User: The target is corrinoid adenosyltransferase from the Microgenomates group.

Target sequence: MSIYTKTGDKGMTSIFGGKRVPKSAIQIEAIGAVDEASSFLGFALGAEVDKTTRKRLSDIQHDLYQLMGYLAGVKLQDKELMARVSFLEKEIDCMEKALPKLTRFILPQGSEASVRLHLARVAVRRAERQVVHFLKNSQEKLAGSATILQYLNRLSDYLFVLARTFNRGEKIT

Starting antibody Fv, with heavy (HC) and light (LC) chains each numbered sequentially: VH: EVQLVESGGGLVQPGKSLKLSCEASGFTLRLYDMHWVRQAPGRGLESVAYIKKRDGSTKYADAVKGRFTVSRDNAKNLLFLQMNILKSEDTAMYYCARGDTILQYWGQGTMVTVSS VL: DIQMTQSPSSLPASLGDRVTINCQASQDTEDDLNWYQQKPGKAPKLLIYYDNIRLDGVPSRFSGSGSGRDSSFTISSLESEDIGSYYCQQKNDGPVTFGPGTKLEIK

Structure prediction before any mutation:
């Protein structure tokens, strides 16, 4: 990991002036945050969830794997990622039609599935911040960066709504 | 493809009301923060109204508080701006825009002229 | 109540020039700034977000720097299609705040 930085990066600081993170290390941290979010989705898959939810979470893990590739420099297929955003939007709409309208803040508590989904949600939100941090400090132009951030933002909304469906004790279809 | 199309502008007398519409396509309007931004002729951009994604809470610029109301029809994917007690200072091109943190997508605008 | 200033308000420049536009908020909010280009008769177009991230399709001659309260926007080598007005914008909770704009003209 540290060996991948071969540039004359002038952003390095002295070892006595407080720790600074090289730009390549910031890239690794962003990828790692996405990977952590995927691991928390795997943790949610360990709870009792319906077959449809298992498929959706697995598909999202594949999306996150692809995002790690994009952050590492693999060419982004923007239309494919936009289609995944549209999918999440449709799923949020569908689930929220069956849920009581929220008029106040909800604490992330409830069934085992719901709690694990909330952990995945906050990990996704942390990954979004790390991706922004990487993008602001990268000299490398990353195509489709706005779409990546849009996906992560929508995914956190999706996980919030999905977690709500497991707190109601109702069958999820 | 994301598109925003404003309509409902026109000539109106001071003290009267006008309702603007913004038709959204290519995305689910309820799931995004939506903004109304205006620009008086020869002047800069001024944000006037905001409706938050999902919960629909609203905020307004001081100049329009109590006179303007933003709303949406989620089933029809429409955003509205109800403008009451119009003043000559409200004469502007009115844009709707989509964004959470950034205003990436804009409509082409609809002109509102408030004149006797 | 955040007030934004931009300097200069009007900027005559020659093709090939390096052009810099400055933006300052009245308060240090530490919020990131966005930069927009508006050509006459057209809607604004986002160029730069989070202070320095270029939107896809924005030429590399456009760049941003700085943070929150003090930010700048640079065109490294002015081209004829860059004529227009430029606005900074600071995110708020709710309605956003735009700078007053800078009109960029070819001499």

Model: All structures and binding effects here are computed, and would need confirming by experiment.

User: What happens with HC F27→H and LC D32→Y?

Model: Predicted binding is reduced. HC F27 only grazes target E89, but LC D32 forms a salt bridge with target K136, and neither new residue holds a contact. Losing that charge pair is the likelier cost.

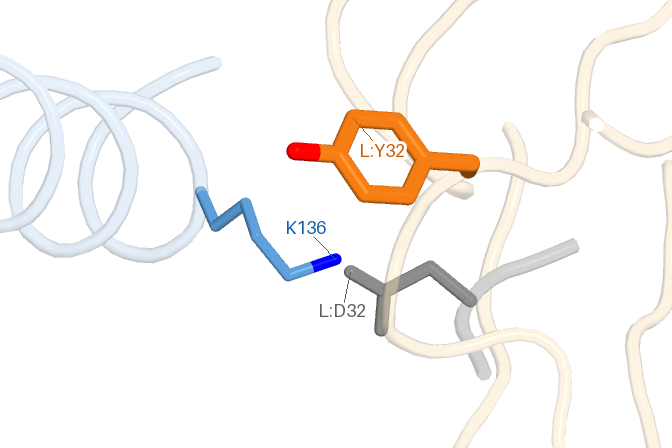
LC D32→Y near target K136, with the old side chain gray, the new one orange and target residues blue. Dashes in these pictures mark polar contacts in a single prediction; the text follows the consensus of the predictions, so the two can differ.

User: And HC R54→T with LC L55→E?

Model: Computed binding drops sharply, and no reliable pose emerges. Threonine cannot reproduce the salt bridge from HC R54 to target E96, while glutamate puts a charge where LC L55 brushes target K141 and A146. Either could be responsible.

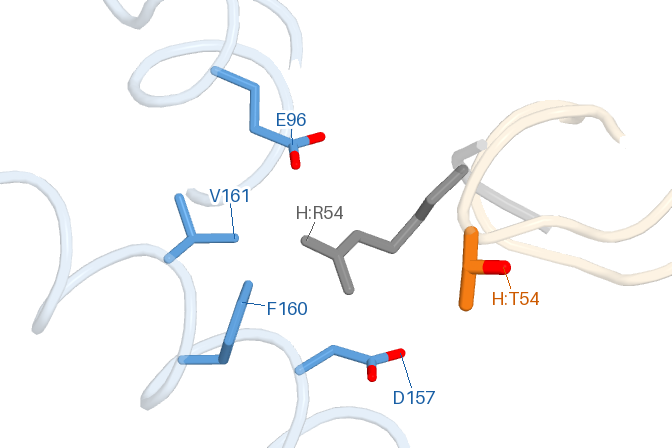
HC R54→T, overlaid on the earlier design's pose, with target E96, D157, F160 and V161.

User: What about HC R30→A, HC Y32→W and LC D51→E?

Model: This variant is expected to be a much weaker binder, and its placement is uncertain. It disturbs salt bridges from HC R30 to target D93 and E96 and from LC D51 to target K136, along with hydrogen bonds from HC Y32 to target E89 and Q150.

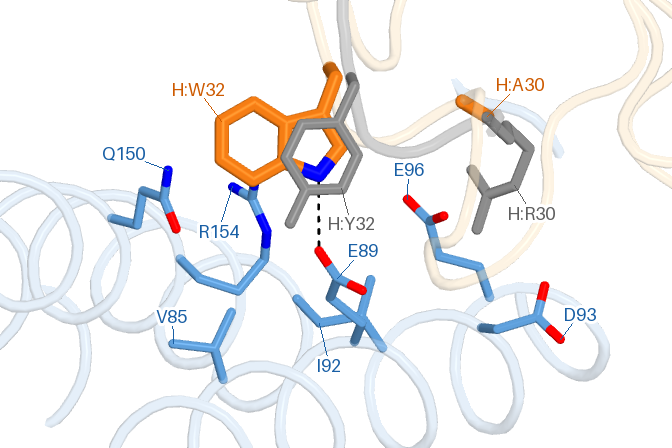
HC Y32→W and R30→A with target E89, D93, E96, Q150 and R154.

User: How do HC T28→I and R98→G fare?

Model: Predicted binding is improved, so this becomes the working design. HC I28 keeps the backbone hydrogen bond to target E89 and adds packing against E89, K90 and D93, whose side-chain carbons plausibly suit a nonpolar neighbor. HC G98 gives up only a faint contact with target Q150, and HC D100 gains packing against target N153.

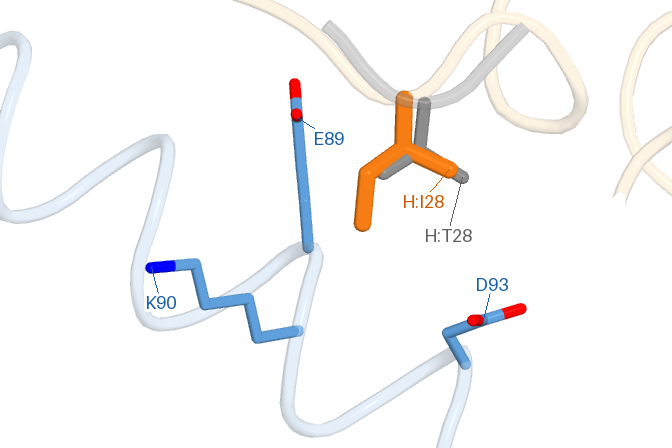
HC T28→I beside target E89, K90 and D93.

User: What do HC F27→N and LC D56→I do?

Model: Predicted affinity is far lower, with no dependable pose. In the working design, LC D56 rests against target A143 and hydrogen-bonds to the G144 backbone, which an isoleucine side chain cannot do. HC F27 hardly meets the target, though it may support its own loop.

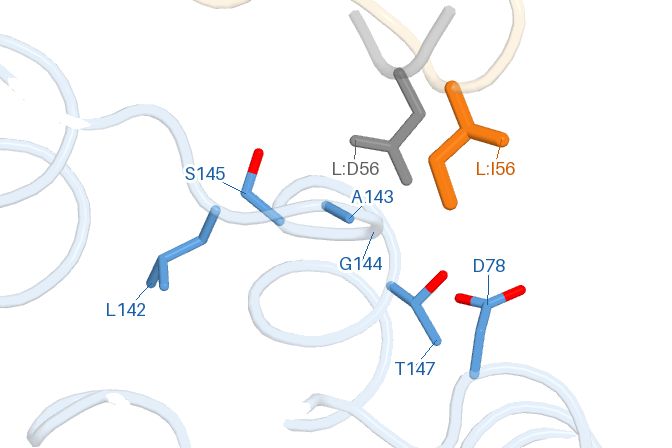
LC D56→I near target D78, A143, G144 and S145.

User: Suppose the replacements are HC I28→V, LC Y49→P and LC D56→E?

Model: The variant is far inferior by the score. The smaller HC V28 loses packing with target K90 and D93. Proline at LC 49 erases the tyrosine's hydrogen bonds to target S145 and A146 and its packing against A146 and L149. LC E56 keeps a backbone link to target G144, but leaves A143 and lies near the like-charged D78.

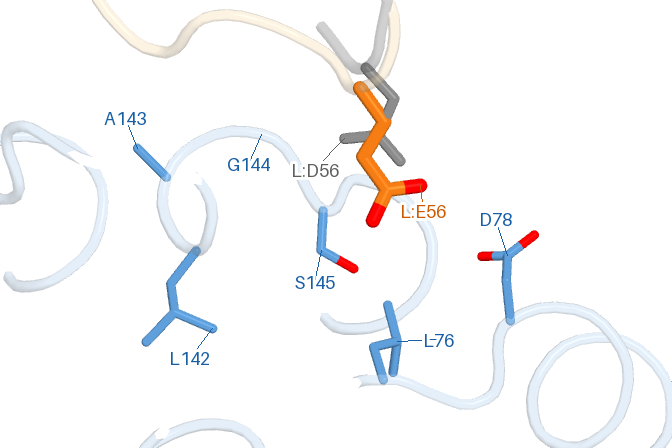
LC D56→E near target D78, A143 and G144.

User: And HC I28→R, HC Y32→Q and LC D56→W?

Model: Computed binding goes down steeply. HC R28 gains a salt bridge to target D93 but packs less widely. HC Q32 still hydrogen-bonds to target E89, yet lacks the ring's packing and its links to Q150 and R154. LC W56 holds only a backbone bond to target G144. The new charge pair apparently cannot offset these losses.

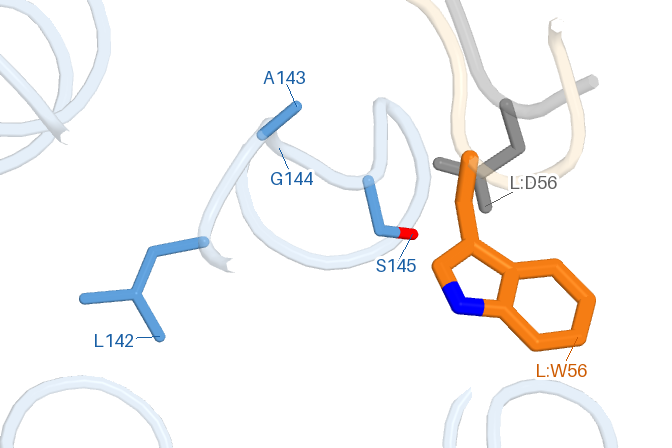
LC D56→W beside target L142, A143, G144 and S145.

User: What comes of HC G98→R, LC I53→L and LC R54→W?

Model: Predicted affinity is higher, and all three replacements enter the working design. LC W54 lies against target K141, which arginine only skimmed, and LC V58 gains a backbone hydrogen bond to that lysine. An aromatic face may suit it better than another positive charge. LC L53 packs against target L135 and K136 as isoleucine did, and the restored HC R98 just reaches target Q150.

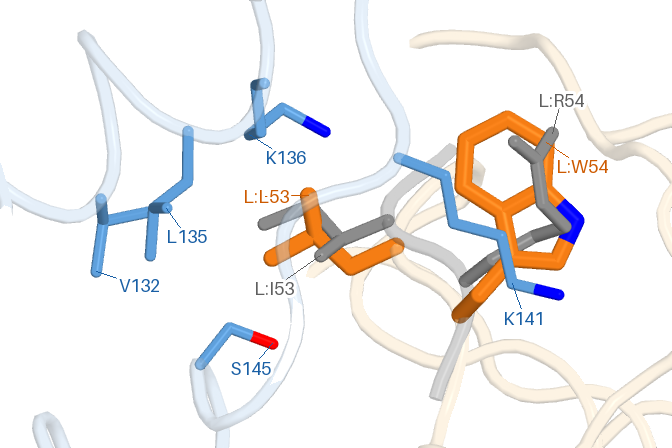
LC I53→L and R54→W with target L135, K136 and K141.

User: How about HC Y32→L and R54→T?

Model: A weaker binder is expected. HC L32 cannot hydrogen-bond to target E89 or Q150 and scarcely reaches E89 and R154. HC T54 loses the arginine's salt bridges, which by now involve both target E96 and D157.

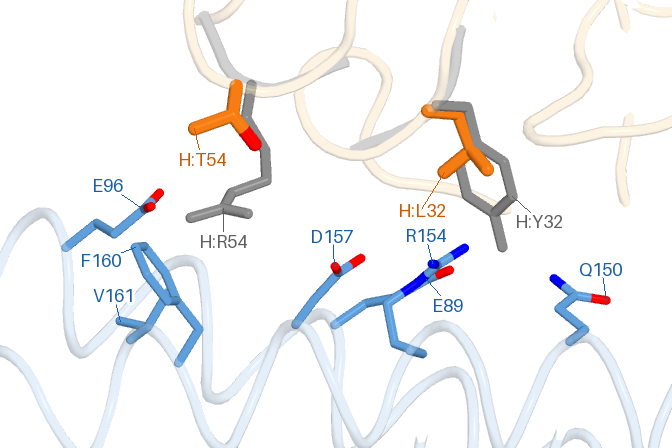
HC Y32→L and R54→T with target E89, E96, Q150, R154 and D157.

User: What is the effect of HC R98→E and LC L55→I?

Model: Predicted binding is reduced. HC E98 loses a marginal contact with target Q150, LC I55 grazes target K141 and A146 as leucine does, and LC Y49 even gains packing against target L149. These contacts do not explain the decline.

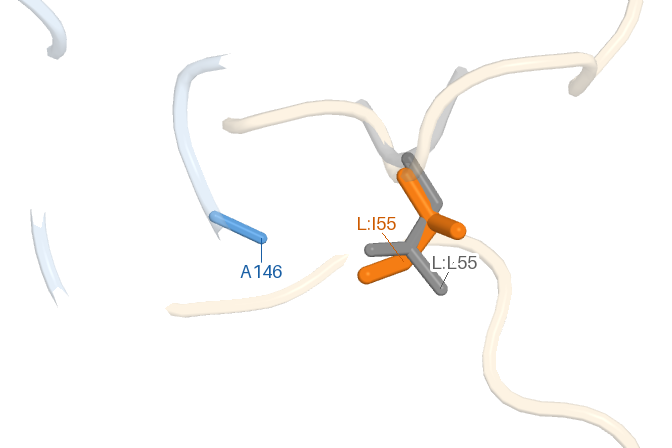
LC L55→I near target A146.

User: And HC R30→H with L31→I?

Model: Computed binding goes up, making this the working design. HC H30 trades salt bridges with target D93 and E96 for a hydrogen bond and packing at D93. HC I31 keeps target I92 and exchanges E89 for D93 and R154. HC R54 also settles against target E96. A closer fit may outweigh the lost charge, though neither replacement can be credited alone.

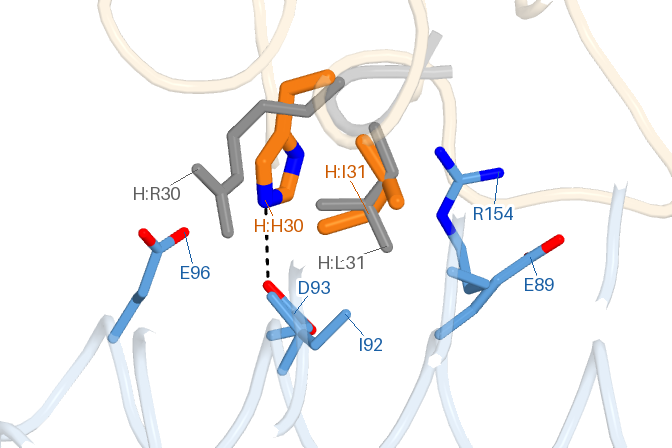
HC L31→I and R30→H with target E89, I92, D93, E96 and R154.

User: What happens with HC Y32→I and D100→Y?

Model: Predicted affinity is much lower. HC I32 retains only packing against target R154, while HC Y100 loses the aspartate's salt bridge to R154 and hydrogen bond to target N153. HC I28 also lets go of target E89, suggesting that the disruption spreads along the loop.

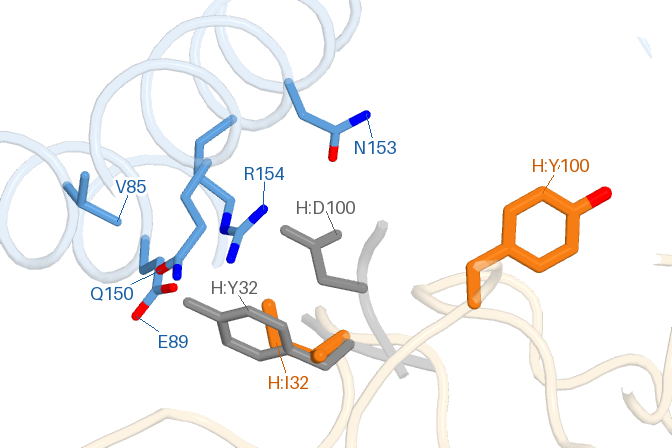
HC Y32→I and D100→Y with target E89, Q150, N153 and R154.

User: What about HC Y32→K and LC W54→D?

Model: By the score, this is greatly inferior. HC K32 forms a salt bridge with target E89, but loses Q150 and approaches the positive R154. Neutral tyrosine probably fits better between those opposite charges. LC D54 still touches target K141, although the backbone bond from LC V58 disappears.

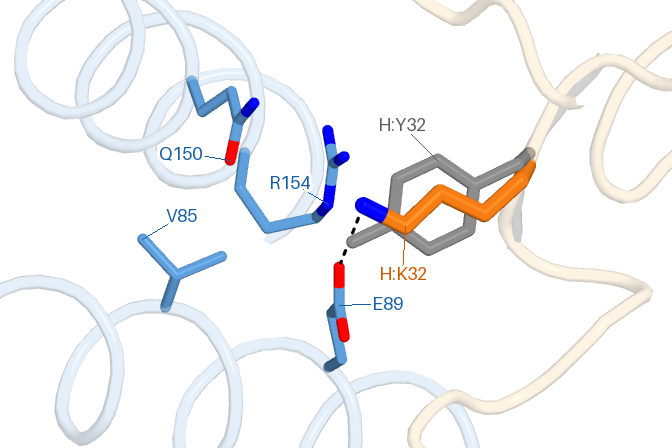
HC Y32→K with target V85, E89, Q150 and R154.

User: How do HC R98→H and LC Y50→K compare?

Model: Computed binding goes down. HC H98 loses the slight touch on target Q150, while LC K50 preserves packing against target V132 and the backbone bond to K136. The contacts leave the cause unclear, though a lysine near target K136 could be unfavorable.

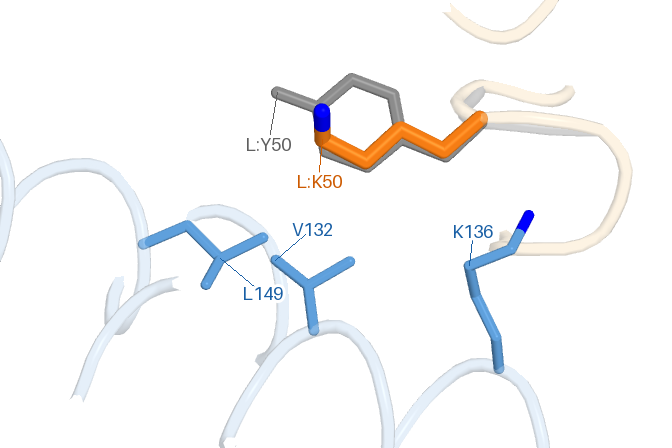
LC Y50→K near target V132, K136 and L149.

User: And LC L53→E with D56→E?

Model: A far weaker binder is expected, and the pose becomes unreliable. Glutamate replaces a leucine nestled against target L135 and K136, possibly forcing a charge onto a nonpolar patch. The longer acid at LC 56 may also fit poorly beside target A143 and G144.

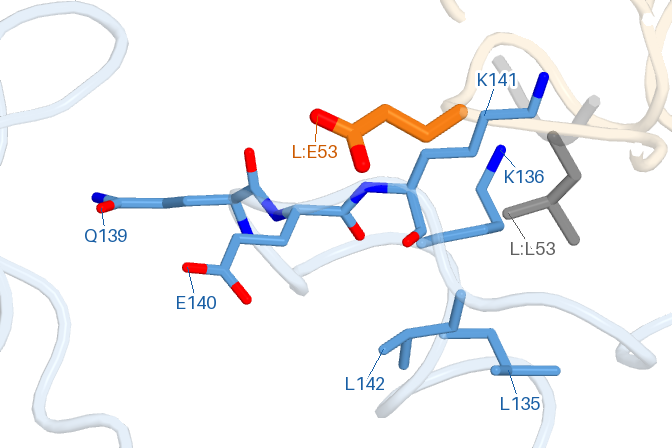
LC L53→E, overlaid on the earlier design's pose, with target L135, K136 and K141.

User: Which design is best overall, and what does this target want?

Model: The best carries HC T28→I, R30→H and L31→I with LC I53→L and R54→W. Its predicted binding is greatly improved over the start, and its modelled interface is confident.

Its sequence: VH: EVQLVESGGGLVQPGKSLKLSCEASGFILHIYDMHWVRQAPGRGLESVAYIKKRDGSTKYADAVKGRFTVSRDNAKNLLFLQMNILKSEDTAMYYCARGDTILQYWGQGTMVTVSS VL: DIQMTQSPSSLPASLGDRVTINCQASQDTEDDLNWYQQKPGKAPKLLIYYDNLWLDGVPSRFSGSGSGRDSSFTISSLESEDIGSYYCQQKNDGPVTFGPGTKLEIK

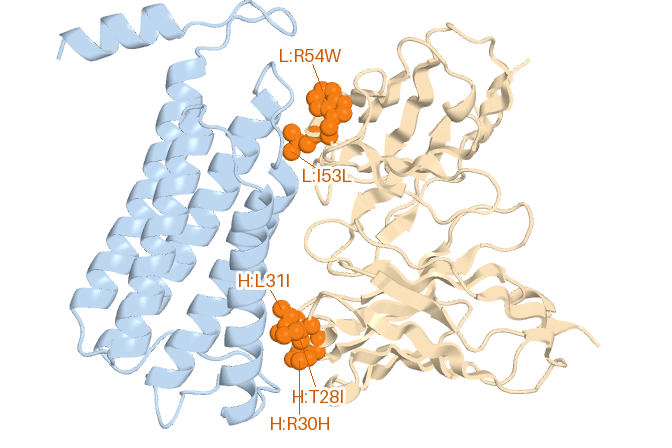
The whole final complex, with the target pale blue, the binder pale orange and side chains differing from the start as orange spheres.

The predictions favor close packing along the target helix from E89 to D93, with isoleucine at HC 28 and 31 and histidine at HC 30. They favor tyrosine at HC 32, spanning target E89, Q150 and R154, arginine at HC 54 facing target E96 and D157, and aspartate at HC 100 facing target N153 and R154.

On the light chain, they favor acids at LC 32 and 51 around target K136, a nonpolar LC 53 against target L135, and tryptophan at LC 54 against target K141. The tyrosines at LC 49 and 50 and the short aspartate at LC 56, beside target A143 and G144, are worth keeping.

Replacements were always combined, so individual effects remain inferences. Still, every variant altering HC Y32, HC R54 or LC D56 has lower predicted affinity. The predictions argue for leaving those alone, and against buying a new salt bridge at the cost of existing packing and hydrogen bonds.